Designing a minibinder against a Burkholderiales 2Fe-2S protein

The target is a 2Fe-2S iron-sulfur cluster-binding protein from Burkholderiales, or possibly one domain of it.

Target sequence: MALPTRMTTFRIQIDGDAADIEADSETSLFAAMARAGVAWPVSCRNGTCRTCIARLRQGQVRYDIPWPGLSADEKEEGYCLPCVARPMADLVIARA

The site spans the target's loop residues T48 to R50, T51 and I53, a second loop from W67 to S71, the helical residues A72, D73, E74 and E77, and nearby Y79 and A96.

The starting minibinder has 84 residues and no reliably predicted placement on the target.

Starting sequence: MPIYAIIFIAEKGNSYIVFFSKLGERYSIWAIDAKTGERVFMLNMDLNGKIKSLEFKSEELKENPPFSESEYKKLFEIARKKLQ

In silico complex, binder last:
């Protein structure tokens, strides 16, 4: 039996990419990209190596880990780590 | 975006894996403890080697940093040489 869910689905747009990517607030950006067939650089997948780093043009993300591999300045400038970031709104992201 | 990595043996004796990338108009450098795999610091320098920010995993590391000033200068030279 399917249970009711309150997950909101967000749209993720990548500058220069026509892919239609959707994710709920419990899905990482990388997982959503992979599900949609979008290749994105990744290595550690745990927020350490920053290979996946991207830049948020619009929207906000949250992190499940307490200290993602981003400085406060980098977060303020809009950088994010798709491997561990989850959407809090519709997003527009660019390859960093 | 290219990421360069080395094993760096600190003057204090511990070994780190140090990652380097160029992010906008600065070098972004971060280190993990080679023995434990835990991130220990994140460092941002401008292209001239001035430290813009330095964040540590803990207050203990902030009070007793793993690298000396000369070691941060070595990290800058590596970044400048490798990430042009």
């Amino acid at each position: 039996m399917a249970l009711p869910t309150r997950m909101t689905t967000f749209r993720i747009q990548i500058d220069g990419d026509a892919a239609d990517i959707e994710a709920d607030s419990e899905t990482s950006l990388f997982a959503a990209m992979a599900r949609a067939g979008v290749a994105w650089p990744v290595s550690c997948r745990n927020g350490t190596c920053r290979t996946c780093i991207a830049r948020l043009r619009q929207g906000q993300v949250r992190y499940d880990i307490p200290w993602p591999g981003l400085s406060a300045d980098e977060k303020e400038e809009g950088y994010c780590l798709p491997c561990v970031a989850r959407p809090m709104a519709d997003l527009v992201i660019a390859r960093a | 975006m290219p990421i360069y990595a080395i094993i760096f043996i600190a003057e204090k004796g511990n070994s780190y894996i140090v990652f380097f990338s160029k992010l906008g108009e600065r070098y972004s450098i971060w280190a993990i403890d080679a023995k434990t795999g835990e991130r220990v610091f994140m460092l941002n320098m401008d292209l001239n080697g001035k430290i813009k920010s330095l964040e540590f995993k803990s207050e203990e590391l902030k009070e007793n940093p793993p690298f000396s000033e000369s070691e941060y200068k070595k990290l800058f030279e590596i970044a400048r040489k490798k990430l042009q």

All structures and binding outcomes here are computer predictions, not measurements. Each candidate is built from the reference, the best design so far, and compared with it. Substitutions are always in the binder.

1. Following M1->N, S28->M and R39->L, predicted binding is reduced. Positions 1 and 39 lie in loops and position 28 in strand 3. Neither this candidate nor the start docks convincingly, so no contacts explain the difference. The start remains the reference.

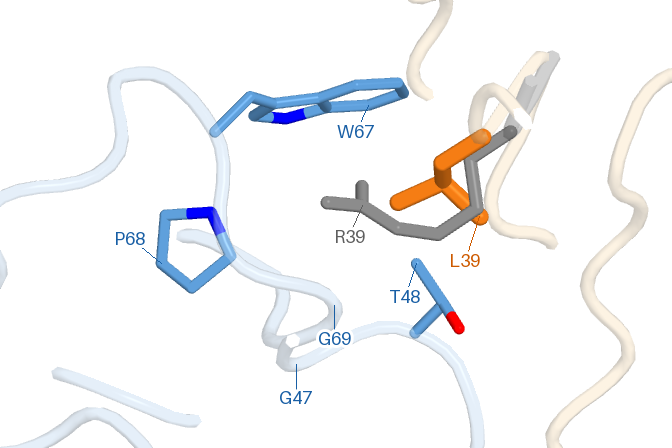
R39->L near target T48 and W67 to G69, with the old side chain gray, the new one orange and target residues blue. These views use one predicted model apiece and draw its polar contacts as dashes; the discussion ignores those that don't recur across predictions.

2. From what the model says, combining I9->T in strand 1, R39->L and F56->Y in strand 5 likely diminishes binding. Again the model cannot place the binder with confidence, leaving the cause unclear. None of the substitutions is kept.

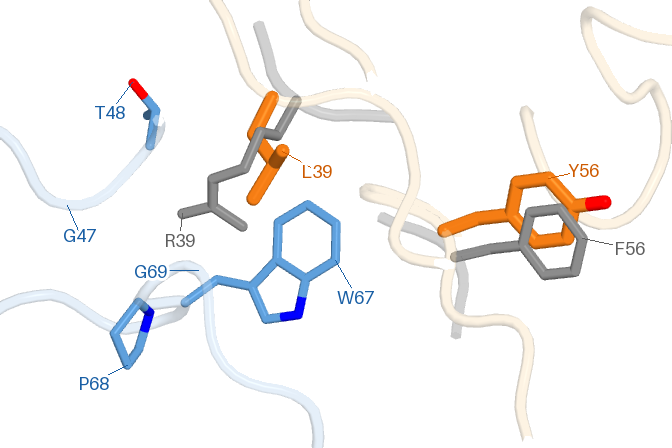
R39->L and F56->Y with target T48, W67, P68 and G69.

3. Here's the takeaway for W30->N, R39->L and M42->I: predicted binding improves. A defined interface appears. In strand 3, N30 hydrogen-bonds to the backbone of target T48 and G69, and both packs against and hydrogen-bonds to target R50. L39 rests on target W67, while I42, in strand 4, lies against target W67, G69, L70 and S71. A small amide suits exposed backbone, and aliphatic side chains suit a tryptophan ring, but no substitution can be credited alone. All three enter the reference.

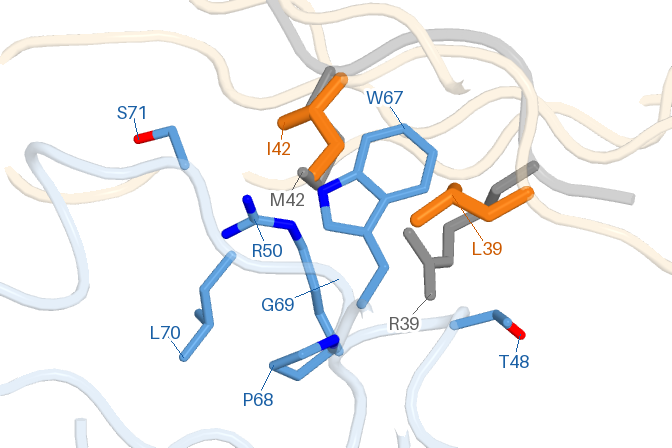
M42->I and R39->L beside target R50 and the W67 to S71 loop.

4. Bottom line on S28->T, I42->M and the loop substitution K57->P: much poorer predicted binding. The model no longer settles on a placement. In the reference, S28 hydrogen-bonds to target R50 and E74, I42 covers the target's W67 loop, and K57 leans on target W67. Threonine keeps the hydroxyl but adds a branch, methionine is more flexible and proline constrains the backbone, so any could be responsible. The reference stays.

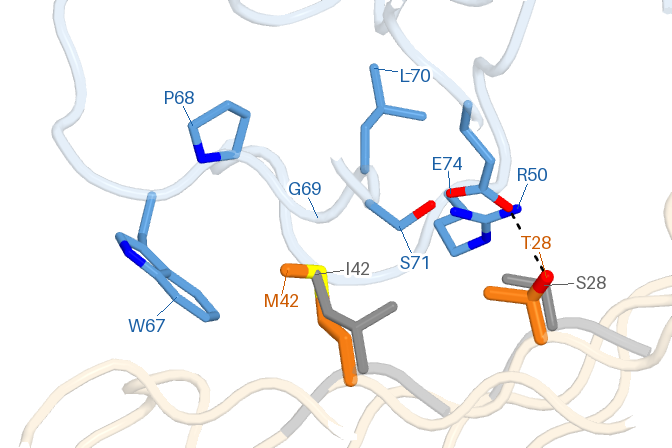
I42->M and S28->T with target R50, W67 to S71 and E74.

5. In our computational screen, R26->Y with F56->S is predicted to weaken binding. R26, in strand 3, forms salt bridges with target E74 and E77, whereas F56 only grazes target W67. The candidate has no dependable docked structure. Losing the positive charge beside those glutamates is a plausible cause, although removing the phenylalanine ring could also disturb the binder's fold. Both are discarded.

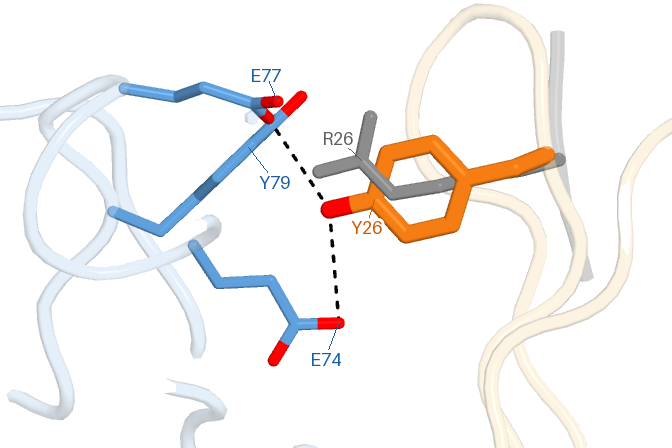
R26->Y beside target E74, E77 and Y79.

6. My guess, going by the prediction, is that F19->Y strengthens binding. This strand 2 position packs against target C49 with either ring. The added hydroxyl may suit the polar edge of that loop, but it makes no identified hydrogen bond, so the contacts leave the gain unexplained. Y19 joins the reference.

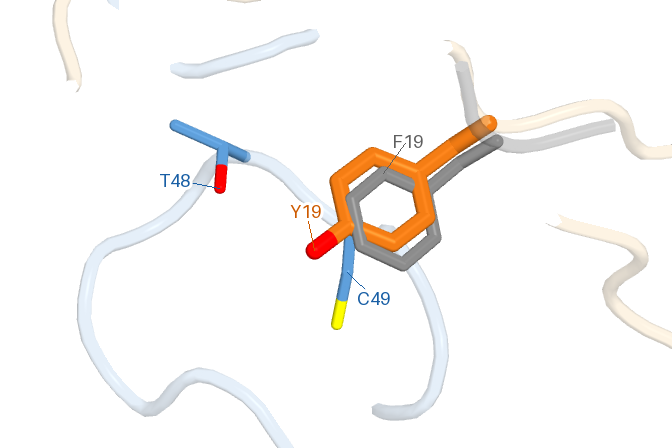
F19->Y next to target T48 and C49.

7. Following L23->I, R26->K and F41->N, modelled binding is reduced. In strand 2, L23 touches target I53, E74 and Y79, and isoleucine gives up E74. K26 keeps the salt bridge to target E74 but loses E77, perhaps because lysine spreads its charge less widely than arginine. Position 41, in strand 4, skims target W67 either way. Elsewhere, binder S21 and S28 gain contacts with target R50, binder I3 and N30 lose some, and binder N44 gains a hydrogen bond to target S71. The cause cannot be singled out, and the reference stands.

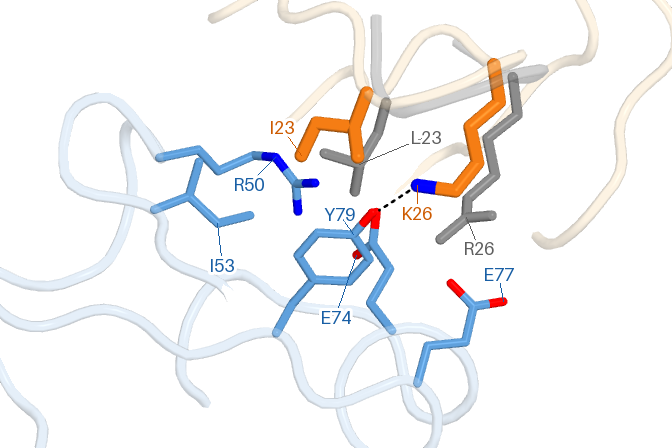
L23->I and R26->K with target R50, I53, E74, E77 and Y79.

8. From what the model says, L23->W likely diminishes binding sharply. Leucine fits against target I53, E74 and Y79, but with tryptophan the complex has no reliable arrangement. This substitution is made alone, and the simplest inference is that the large indole does not fit the space. L23 is retained.

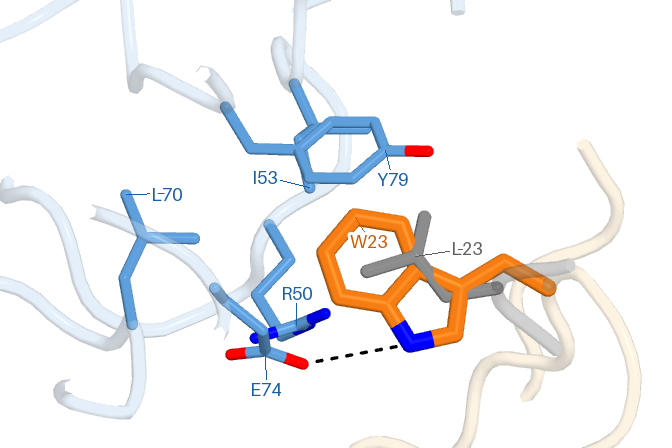
L23->W among target R50, I53, L70, E74 and Y79.

9. Here's the takeaway for N44->L: predicted binding improves. In strand 4, asparagine only brushes target S71 and E74, while leucine packs against target D73. Binder S21 also gains a hydrogen bond to target R50. In exchange, binder L23 leaves target I53, R26 loses its salt bridge to target E74, and N30 loses its hydrogen bond to target R50. The interface seems to settle differently, so the benefit may extend beyond the leucine's own contact. L44 is carried forward.

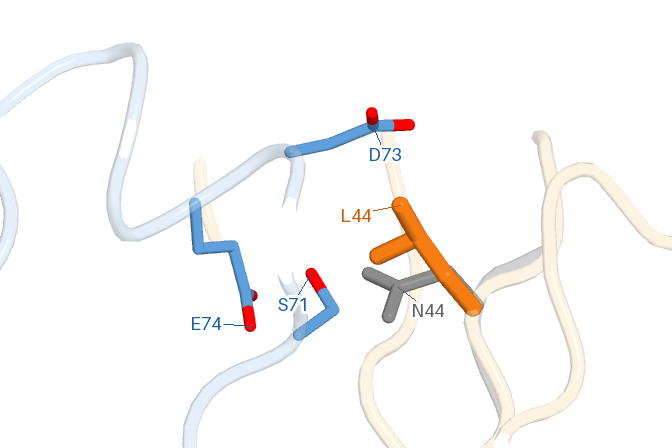
N44->L beside target S71, D73 and E74.

10. Bottom line on M1->N with I32->V: improved predicted binding. The terminal methionine packs on target I53, whereas asparagine just reaches target A96. In strand 3, valine preserves isoleucine's packing on target T48 with a smaller side chain. These contacts offer no clear reason for the gain, and neither substitution is tested separately. Both pass into the reference.

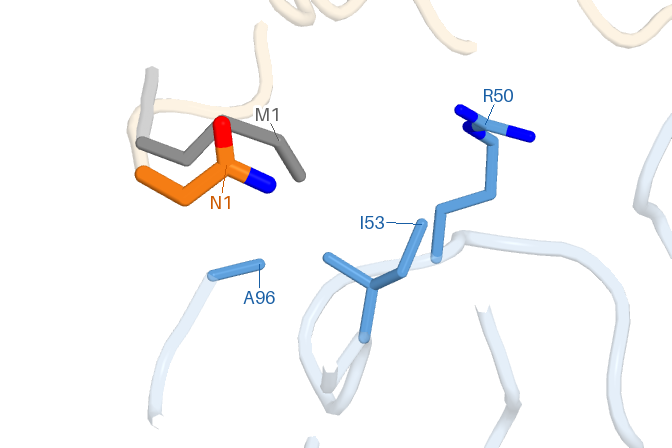
M1->N near target R50, I53 and A96.

11. In our computational screen, K57->N is predicted to leave binding essentially unchanged. Both side chains pack against target W67, which suggests that this contact does not depend on lysine's charge or length. The reference keeps K57.

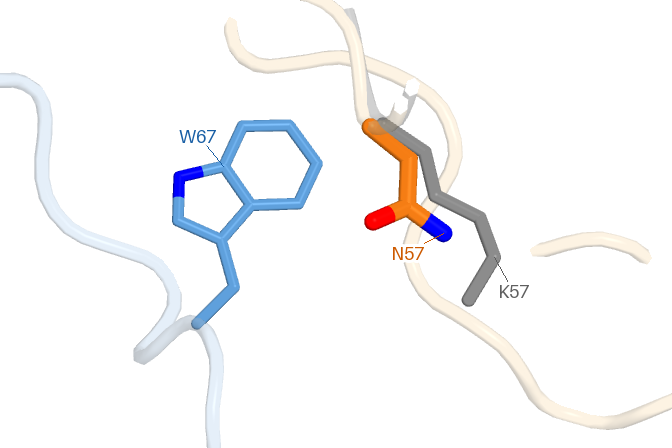
K57->N beside target W67.

12. My guess from the model is that Y19->F, L23->F and S28->D together weaken binding greatly. In the reference, Y19 packs on target T48 and C49, L23 on target Y79, and S28 hydrogen-bonds to target R50 and E74. The candidate cannot be docked with confidence. Each change is suspect: F19 undoes an earlier gain, F23 adds a ring where tryptophan fared badly, and D28 brings negative charge close to target E74. None is kept.

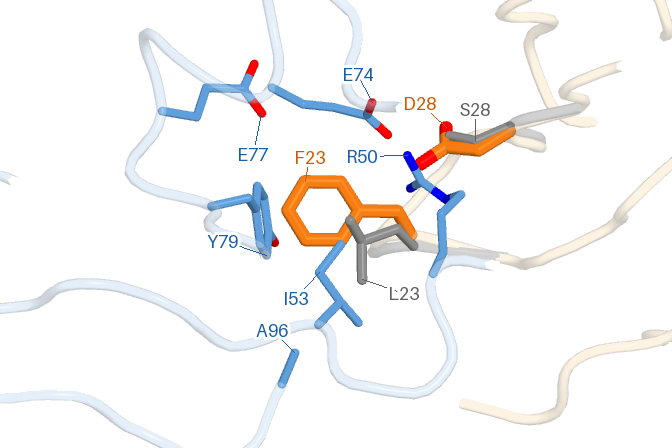
L23->F and S28->D laid onto the earlier design's pose, with target R50, I53, E74, E77 and Y79.

13. Following S28->M, F56->Y and K57->N, predicted binding is greatly reduced. M28 still touches target R50 and E74 but replaces serine's hydrogen bonds with packing alone. Positions 56 and 57 keep their contacts with target W67. Binder I3 also loses its packing on target R50, and binder N30 on target G69. A bulky nonpolar side chain between charged partners is the likeliest problem. The reference is unchanged.

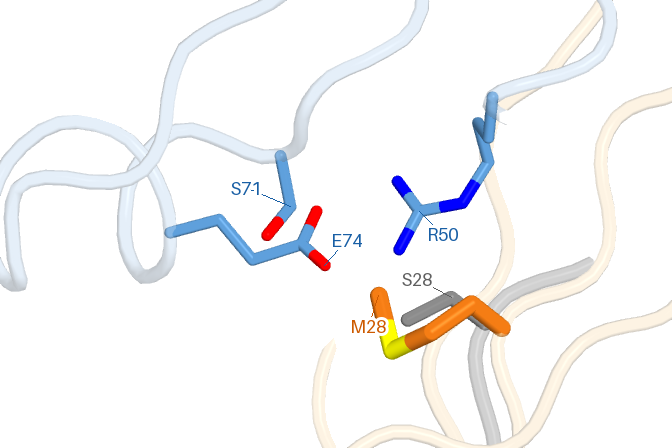
S28->M with target R50, S71 and E74.

14. From what the model says, S28->M with M45->F and F76->Y likely diminishes binding. Position 45, in strand 4, and position 76, in helix 2, make no consistent target contact before or after. M28 again forfeits the hydrogen bonds to target R50 and E74, and binder N30 again loses its packing on target G69, although binder L44 gains contact with target S71. The repetition points toward position 28, and the candidate is set aside.

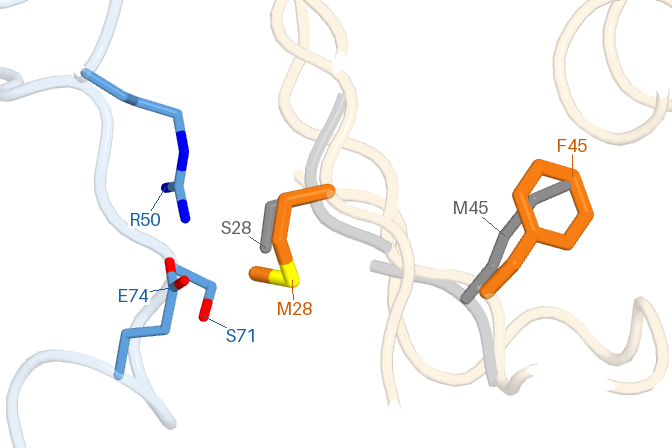
S28->M and M45->F, shown with target R50, S71 and E74.

15. Here's the takeaway for F41->M: predicted binding holds roughly steady. Either side chain makes only glancing contact with target W67, so the ring seems dispensable. Binder Y19 loses its packing on target T48, and binder N30 on target G69, without evident cost. F41 stays.

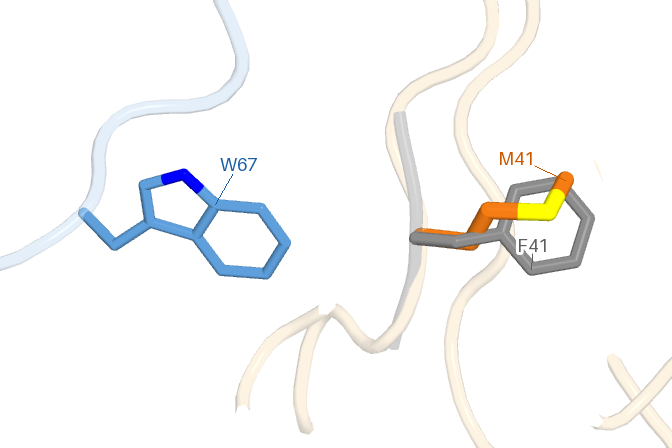
F41->M near target W67.

16. Bottom line on F56->Y with K57->N: predicted binding is about the same. Position 56 still grazes target W67, and position 57 still packs on it. This is candidate 13 without S28->M, so the comparison ties that large loss to the methionine, at least in this background. The reference is retained.

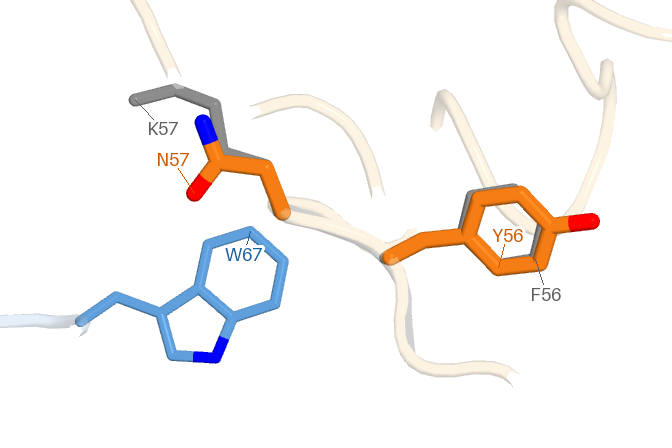
K57->N and F56->Y beside target W67.

17. In our computational screen, F56->Y alone is predicted to leave binding nearly unchanged. Both rings sit at the fringe of target W67, where the extra hydroxyl finds no apparent partner. F56 is kept.

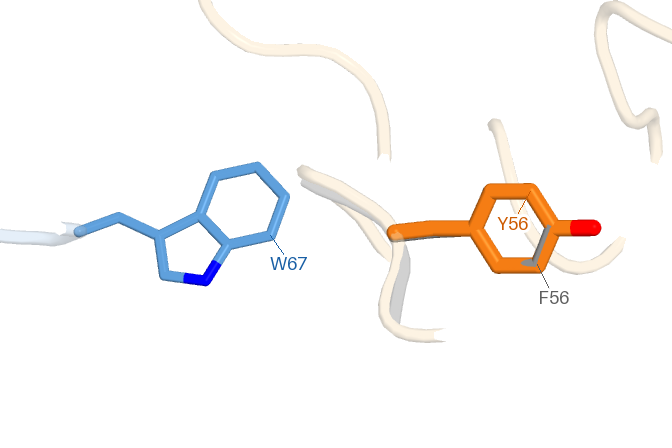
F56->Y near target W67.

The best design is candidate 10, which carries M1->N, F19->Y, W30->N, I32->V, R39->L, M42->I and N44->L. It is predicted to bind far better than the start, with a confidently modelled interface.

Final sequence: NPIYAIIFIAEKGNSYIVYFSKLGERYSINAVDAKTGELVFILLMDLNGKIKSLEFKSEELKENPPFSESEYKKLFEIARKKLQ

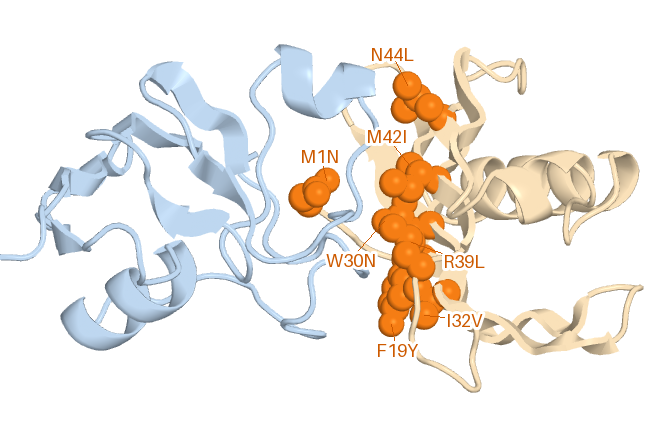
The final complex, with the target pale blue, the binder pale orange and side chains that differ from the start as orange spheres.

The predictions favor a binder sheet with small polar side chains at its center. S28 hydrogen-bonds to target R50 and E74, S21 to target R50, and N30 to the backbone of target T48 and G69. Position 28 is the best supported: every candidate that replaces its serine fares worse, although only methionine's effect is isolated. Toward the edge, binder R26 supplies a positive charge for target E77, and binder E55 packs on target S71 and hydrogen-bonds to the backbone of target A72.

Around this center, the model favors moderately sized nonpolar side chains: L39 and I42 against the target's W67 loop, V32 on target T48, I3 on target R50 and T51, and L23 on target Y79. It also prefers tyrosine to phenylalanine at binder position 19, beside target C49, and leucine to asparagine at 44. Binder positions 41, 56 and 57, around target W67, tolerate methionine, tyrosine and asparagine respectively, without gain. The predictions argue most clearly against tryptophan at 23 and methionine at 28 and, more tentatively, against an acidic residue at 28 or giving up the arginine at 26.